# Reshaping a minibinder for a glutaredoxin domain

The starting design is a 78-residue helical minibinder, and the model cannot place it with any confidence on its target, a glutaredoxin domain-containing protein from Actinomycetota. All structures and binding effects described here come from computation, not from measurement.

Target sequence: MSEIVLYGADWCGDCRRAKAWLREHEVPFTDVDVEHDDAARDKAIEIAGGRKNIPVIVLPDGAVLVEPTTTQLAQAIKR

Starting binder: GSEELSREEALALFKALVREQGIFDDLDDEARAEFEEALERWVDLFGGSVDSVRRLVADVRENVEDFKRRRRRRRAAG

The two are predicted to dock like this:
Amino acid sequence: MSEIVLYGADWCGDCRRAKAWLREHEVPFTDVDVEHDDAARDKAIEIAGGRKNIPVIVLPDGAVLVEPTTTQLAQAIKR
Amino acid sequence: GSEELSREEALALFKALVREQGIFDDLDDEARAEFEEALERWVDLFGGSVDSVRRLVADVRENVEDFKRRRRRRRAAG
């Protein structure tokens, strides 16, 4: 089973809020640190179409969310 | 273009906004130095535009507030 992959950084408030939402709703995810891993950072930028915005969240079906609100995240997961 | 910034421009804008908002005002010299060092790394990695610098400033504000909350808890515990 694939699970959600979140590319983010601890300093990033939107990343922390997205992770908190996922944990609260018991949605499993892989937390990938892009601050201390250059390869992960480059991959996140590629996935986001060249944008340097985080978090970048990849859903199990391959859909990509860049800096989603918690409403957008919830809607994308439940669809 | 006007949307993209050089490293020097991004750092200057970032420091100006941090100063304007008083984000570091309550930090001791050691904490401030640690945040400033990390900020330069974050600007180098993610601060290529005015928009990205504004986001970094907001994130730094949140991180400093979180640091202050943790410091208050340690002092209360000690």

Each variant is made from the best design so far, called the reference, and is compared with it. Mutations are always in the binder.

## The binder's second and third helices

The first variant, E62K, reverses a charge on helix 3, where Glu62 has no known partner because the starting design has no settled position. It is a poorer predicted binder than the reference. The lysine variant cannot be placed either, so no contact explains the drop.

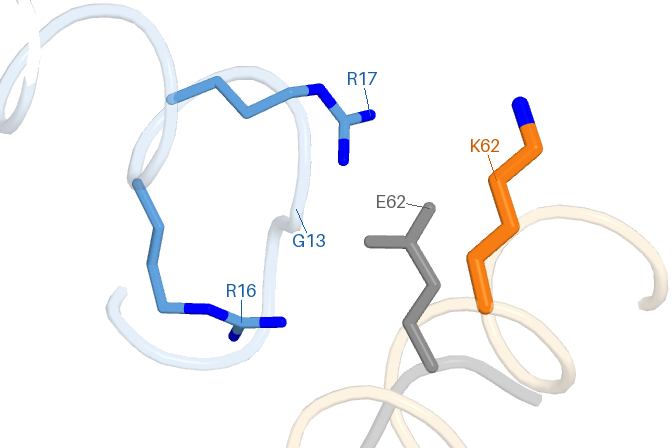
E62K is shown with the old side chain in gray, the new one in orange, and target Gly13, Arg16 and Arg17 in blue. In every panel, a dashed line is a polar contact in that particular model; a bond that most other predictions lack is treated as absent in the text.

R41K+N63H keeps a positive charge on helix 2 and trades an amide for an imidazole ring on helix 3, again with no known contacts to start from. The pair underperforms in silico. The binder's position stays uncertain, and either mutation could be responsible.

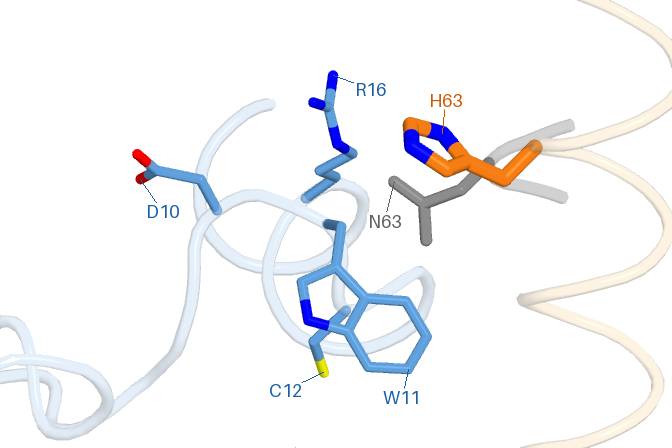
N63H is shown with target Asp10, Trp11, Cys12 and Arg16.

D59F replaces a small acid on helix 3, also without an assigned partner, with a large aromatic ring. By the model, this variant is less likely to bind. The added hydrophobic surface brings no defined interface.

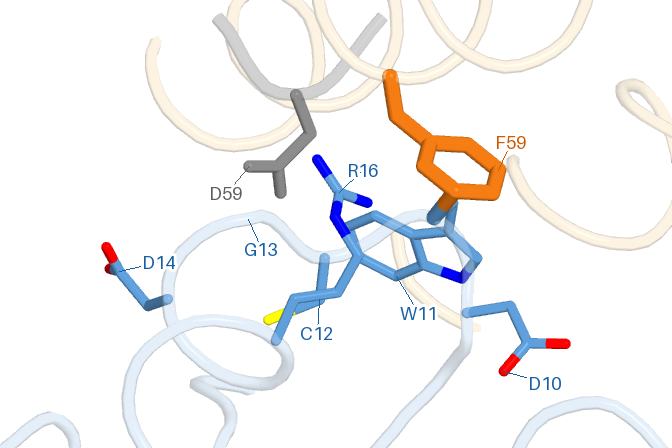
D59F appears beside target residues Asp10 through Asp14 and Arg16.

D59S changes the same aspartate to a small, neutral, polar residue. The result is a poorer predicted binder, still without a reliable position. Since serine and phenylalanine both lose, bulk alone is an unlikely explanation, and the carboxylate itself may matter.

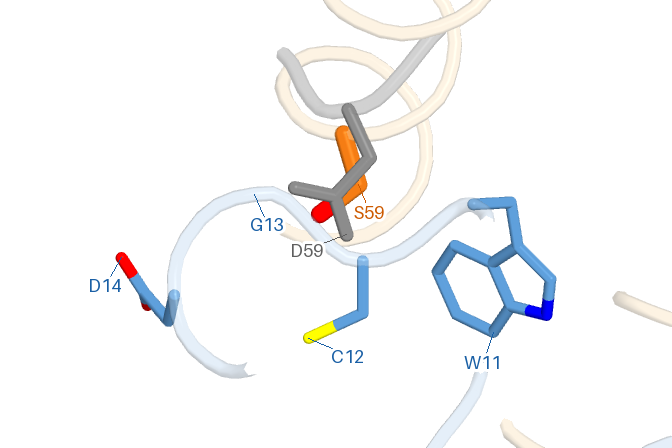
D59S is shown with target Trp11, Cys12, Gly13 and Asp14.

L56Q puts a polar amide in place of a helix 3 leucine whose target contacts are unknown. In silico, it falls behind the reference. Leucines often hold helical bundles together, but with no trustworthy complex, lost packing is only a guess.

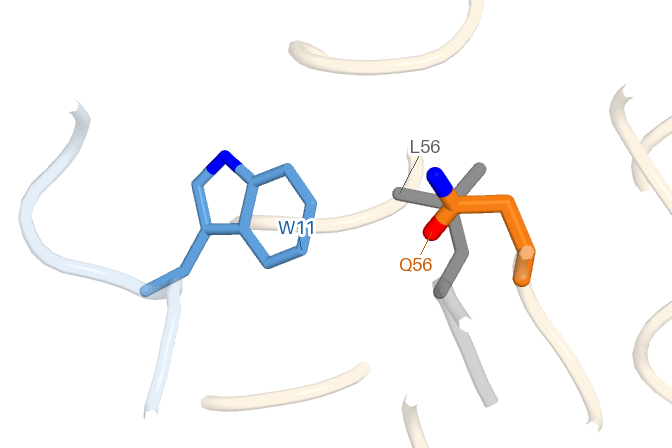
L56Q is drawn with target Trp11.

R41E reverses the charge of binder Arg41, which has no identifiable partner in the reference. The model rates binding as less likely. It still finds no consistent way to dock the binder, leaving the cause open.

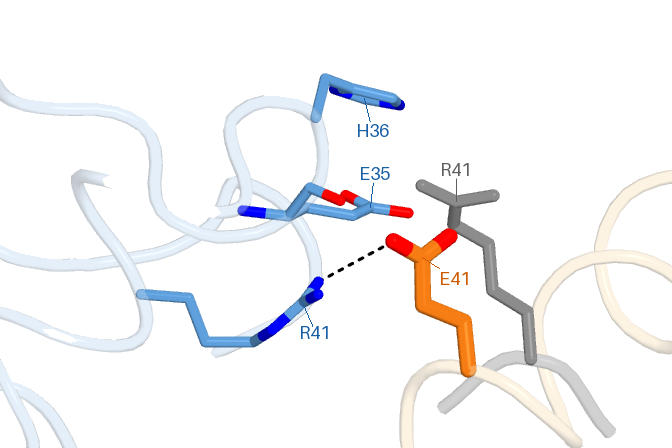
Binder R41E is shown with the target's Glu35, His36 and Arg41.

R41L+E62R makes that same arginine hydrophobic and turns binder Glu62 positive. This combination also underperforms in silico, and no interface emerges. Both positions have now lost with every replacement tried, though this pair cannot separate their effects.

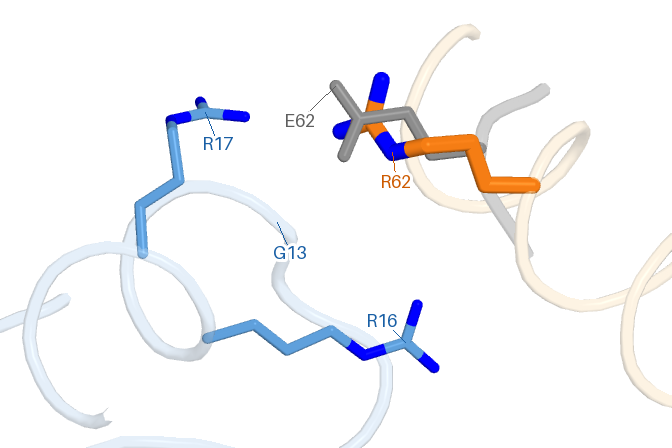
E62R appears with target Gly13, Arg16 and Arg17.

D59N+E62D is a gentler change to the helix 3 acids already tried, neutralizing one and shortening the other. It gives a poorer predicted binder, again with no dependable placement. That fits a role for the charge of Asp59, although the shorter side chain at 62 could equally be the cause.

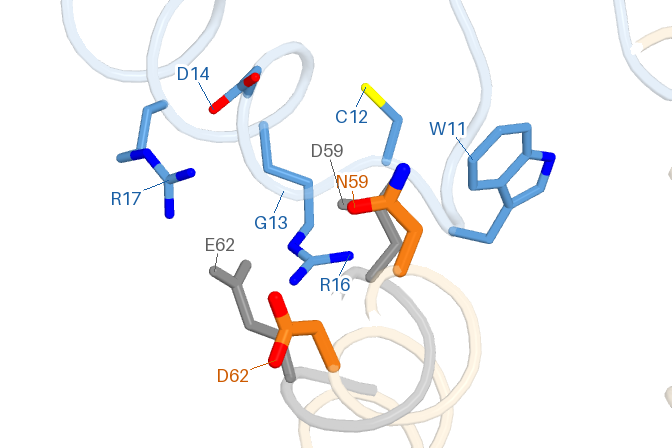
D59N+E62D is shown with target Trp11 through Asp14, Arg16 and Arg17.

F46Y+L56Y puts tyrosines at two hydrophobic positions, one on each helix and neither with known target contacts. The variant is less likely to bind, by the model. It yields no reliable contacts from which to read a reason.

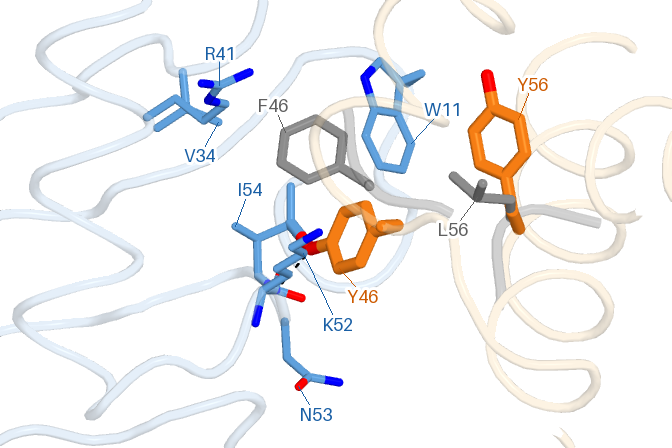
F46Y+L56Y is drawn with target Trp11, Val34, Arg41, Lys52, Asn53 and Ile54.

F46R+D66R, still on the unplaced starting design, swaps that helix 2 phenylalanine and a helix 3 aspartate for arginines. It outperforms the start in silico and becomes the reference, and the binder now docks in a defined way.

Binder Arg46 forms salt bridges with target Asp14 and Glu67, lies against Trp11 and Ile54, and hydrogen-bonds to the Ile54 backbone. Binder Arg66 pairs with target Asp10 and rests against target Arg16, despite their like charges. Arginine offers both a long stem for packing and a charged, hydrogen-bonding tip, which plausibly suits this mix of acidic and hydrophobic surface. Neither mutation is tested alone, so the credit belongs to the pair.

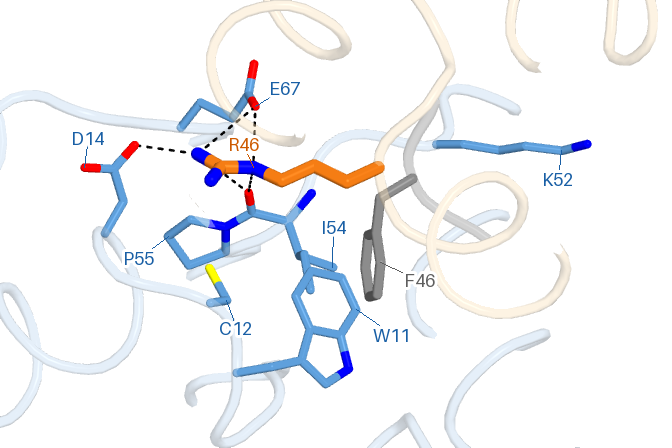
F46R is shown with the old binder laid onto the new pose, near target residues including Trp11, Asp14, Ile54 and Glu67.

## The connecting loop and its flanking helices

S49T adds a methyl group in the loop between helices 2 and 3, where binder Ser49 makes no lasting contact with the target. Predicted binding is about the same, so the reference keeps serine. Threonine does not engage the target either, which probably explains the indifference.

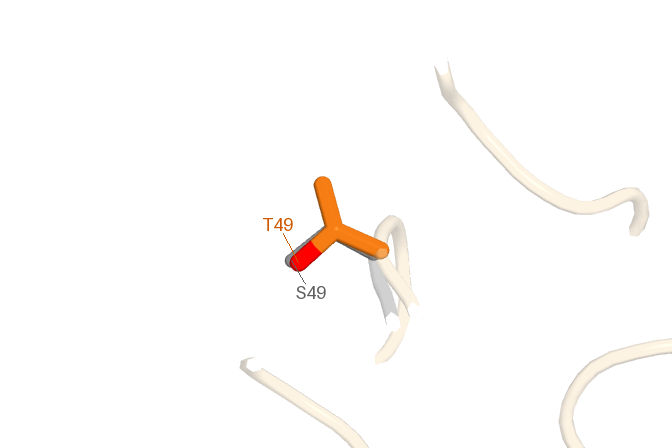
S49T is shown with the old binder laid onto the new pose and no target residue close enough to draw.

E37R+V60A reverses a charge on helix 2 and trims a side chain on helix 3, at positions that do not consistently touch the target. This is a better predicted binder, and both mutations are carried forward. Neither new residue makes a steady contact, but binder Leu45 gains a backbone-to-backbone hydrogen bond with target Asn53. The benefit therefore looks indirect, perhaps a shift in how the helices sit, and cannot be assigned to one mutation.

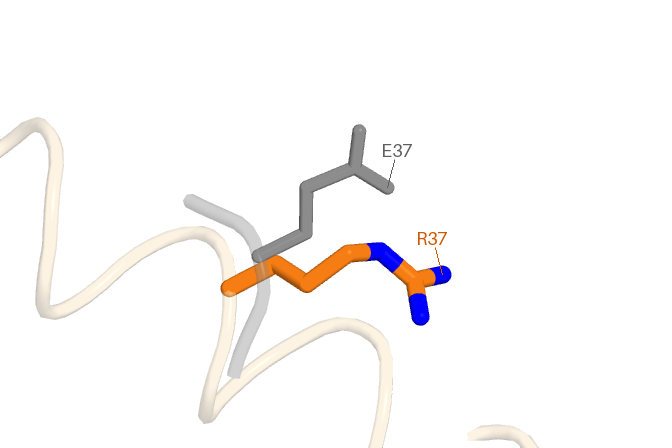
E37R is shown with no target residue near enough to be drawn.

## Around target Trp11 and the Lys52 loop

N63L replaces an amide with a hydrocarbon of similar size. In the reference, binder Asn63 lies against target Trp11 and hydrogen-bonds to its backbone. The variant is far less likely to bind, by the model, and loses its defined position altogether. Leucine could supply packing but has no side-chain hydrogen bond to offer, so that bond is probably an important anchor.

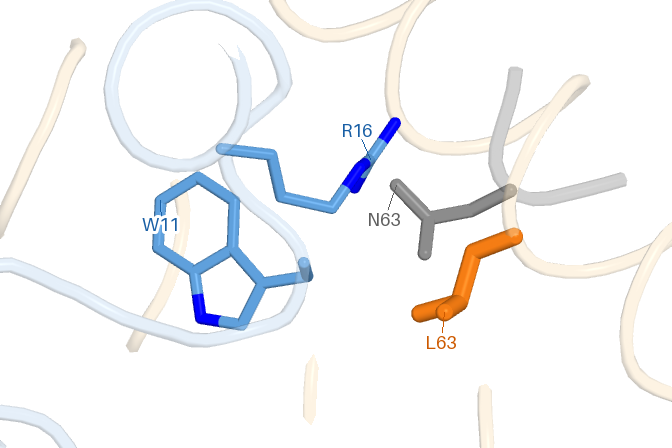
N63L appears with target Trp11 and Arg16.

R46Q+N63L combines the same mutation with a change at binder Arg46, which at this stage touches target Trp11, Cys12 and Ile54, bonds to the Ile54 backbone, and pairs with Asp14 and Glu67. It underperforms by a wide margin in silico and cannot be reliably docked. Because N63L does this alone, the result says little about glutamine at 46.

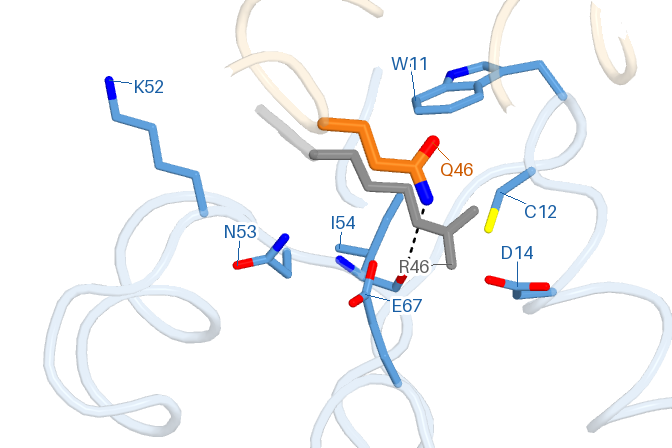
R46Q is shown among target residues including Trp11, Cys12, Asp14, Ile54 and Glu67.

N63D keeps the shape of the asparagine that meets target Trp11 but turns its amide into a carboxylate. It is a much poorer predicted binder, and the docking again becomes uncertain. Aspartate normally cannot donate a side-chain hydrogen bond, so the leucine and aspartate results together suggest that this position needs a donor. Histidine can donate, but its shape differs, and its earlier loss comes alongside another mutation in an unplaced design.

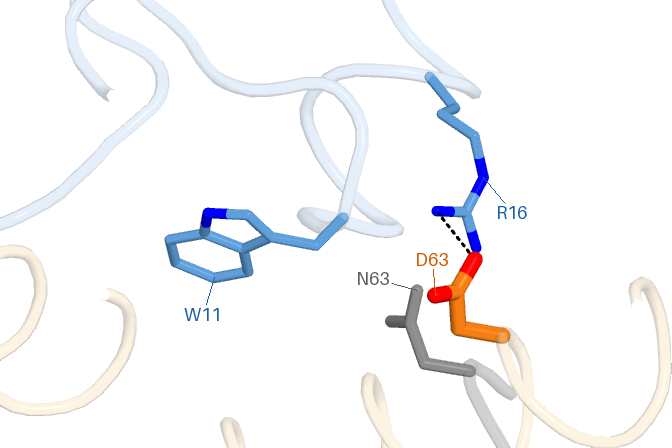
N63D is drawn with target Trp11 and Arg16.

G48E adds an acidic side chain to the binder's loop, where Gly48 only grazes target Lys52. The variant performs on a par with the reference in silico and is not kept. Glu48 forms a salt bridge with target Arg51 and a hydrogen bond to the Lys52 backbone, while binder Arg55 stops packing against target Glu67. These changes may cancel, and exposed salt bridges often add little because water competes for both charges.

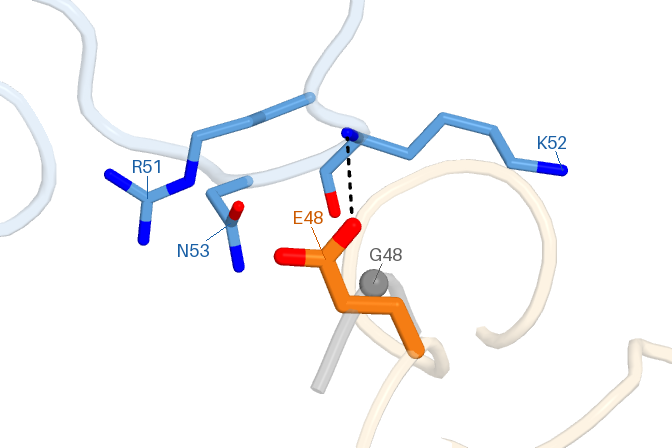
G48E is shown with target Arg51, Lys52 and Asn53.

G48D+D59W puts a shorter acid at that glycine and a tryptophan at binder Asp59, which now nestles against target Trp11 and Cys12 and hydrogen-bonds to the Gly13 backbone. The model finds binding far less likely and no longer settles on an arrangement. D59W is the natural suspect: target Gly13 lies at the start of a helix, where free backbone NH groups welcome a small carboxylate. That would fit the earlier losses with phenylalanine, serine and asparagine, although G48D may also contribute.

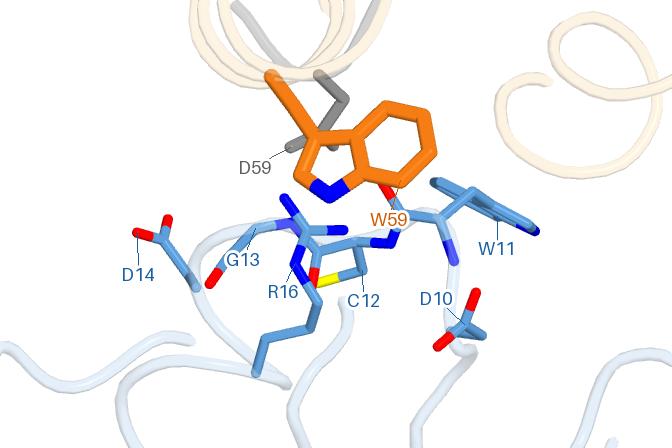
D59W is shown with the variant laid onto the earlier design's pose, beside target Asp10 through Asp14 and Arg16.

## The middle of helix 2

W42Q exchanges a large aromatic residue, which rests against target Trp11, for a slimmer polar one. The variant is a far better predicted binder and becomes the reference.

Gln42 still packs against Trp11 and adds a hydrogen bond to target Glu35. The surroundings change too: the backbones of binder Asp44 and Leu45 gain hydrogen bonds to target Arg41, and binder Ala60 now reaches Trp11. In exchange, binder Leu45 and Arg46 leave Trp11, and Leu45 loses its bond to target Asn53. A likely reading is that removing the bulky ring lets the target's tryptophan settle between the helices, while the amide suits the neighboring acid.

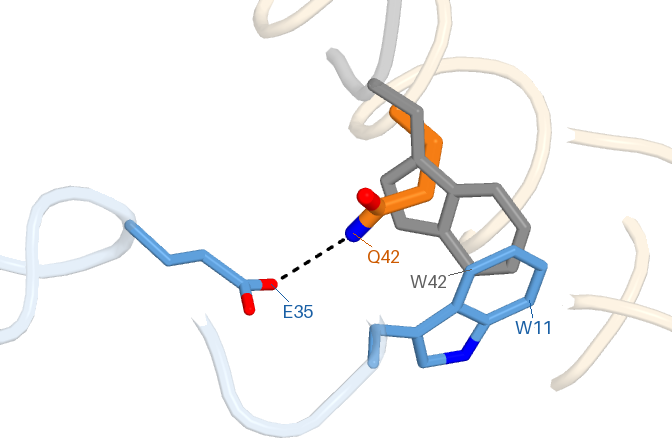
W42Q appears with target Trp11 and Glu35.

L39M replaces a branched leucine that has no persistent target contact with a more flexible methionine. It outperforms the reference in silico and is kept. Met39 makes no steady target contact either, so the contacts do not explain the gain, though better packing within the binder is possible.

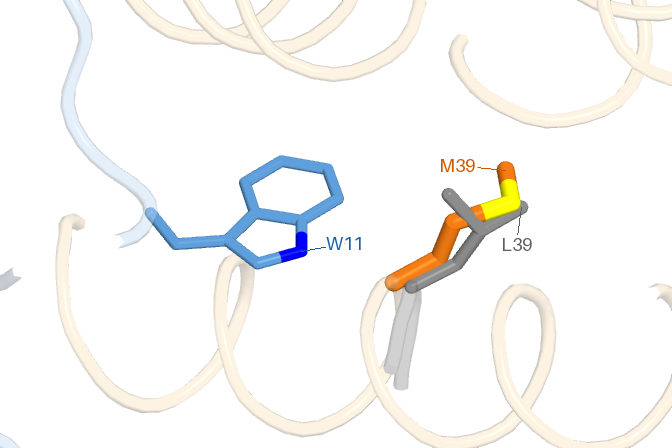
L39M is shown with target Trp11.

## The interface as a whole

The best design carries E37R+L39M+W42Q+F46R+V60A+D66R. It is a far better predicted binder than the start, with a confidently modelled interface.

Final binder: GSEELSREEALALFKALVREQGIFDDLDDEARAEFERAMERQVDLRGGSVDSVRRLVADARENVERFKRRRRRRRAAG

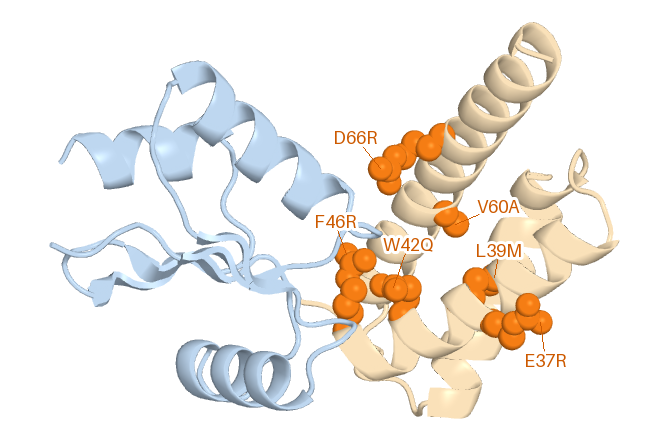
The whole final complex is shown with the target in pale blue, the binder in pale orange, and side chains that differ from the start as orange spheres.

The predictions favor a binder that cradles target Trp11. Binder Phe14 and Phe35 provide aromatic packing, Ala38 and Ala60 offer small side chains, and Gln42, Asp59 and Asn63 combine packing with hydrogen bonds. The clearest preferences are for glutamine over tryptophan at 42, reaching target Glu35, a small acid at 59 for the Gly13 backbone, and a neutral amide at 63 for the Trp11 backbone.

Around this center, the model favors complementary charges: binder Arg41 with target Glu35, binder Arg55 with target Glu67, binder Glu62 with target Arg16 and Arg17, and binder Arg66 with target Asp10. The hydrophobic binder Leu45 lies against target Val34, Glu35 and Arg41, and that arginine also bonds to the binder backbone at 44 and 45. Binder Arg46 ends up packing against target Cys12 and Ile54 without its earlier salt bridges, so its long stem may matter as much as its charge.

The predictions argue against removing the hydrogen-bond donor at 63, replacing the aspartate at 59, or crowding position 42. On the weaker evidence of the unplaced designs, they also disfavor reversing the charge at 41 or 62 and making Leu56 polar. Extra contacts from loop position 48 bring no predicted gain, whereas positions with no steady target contact, such as 39, can still improve predicted binding.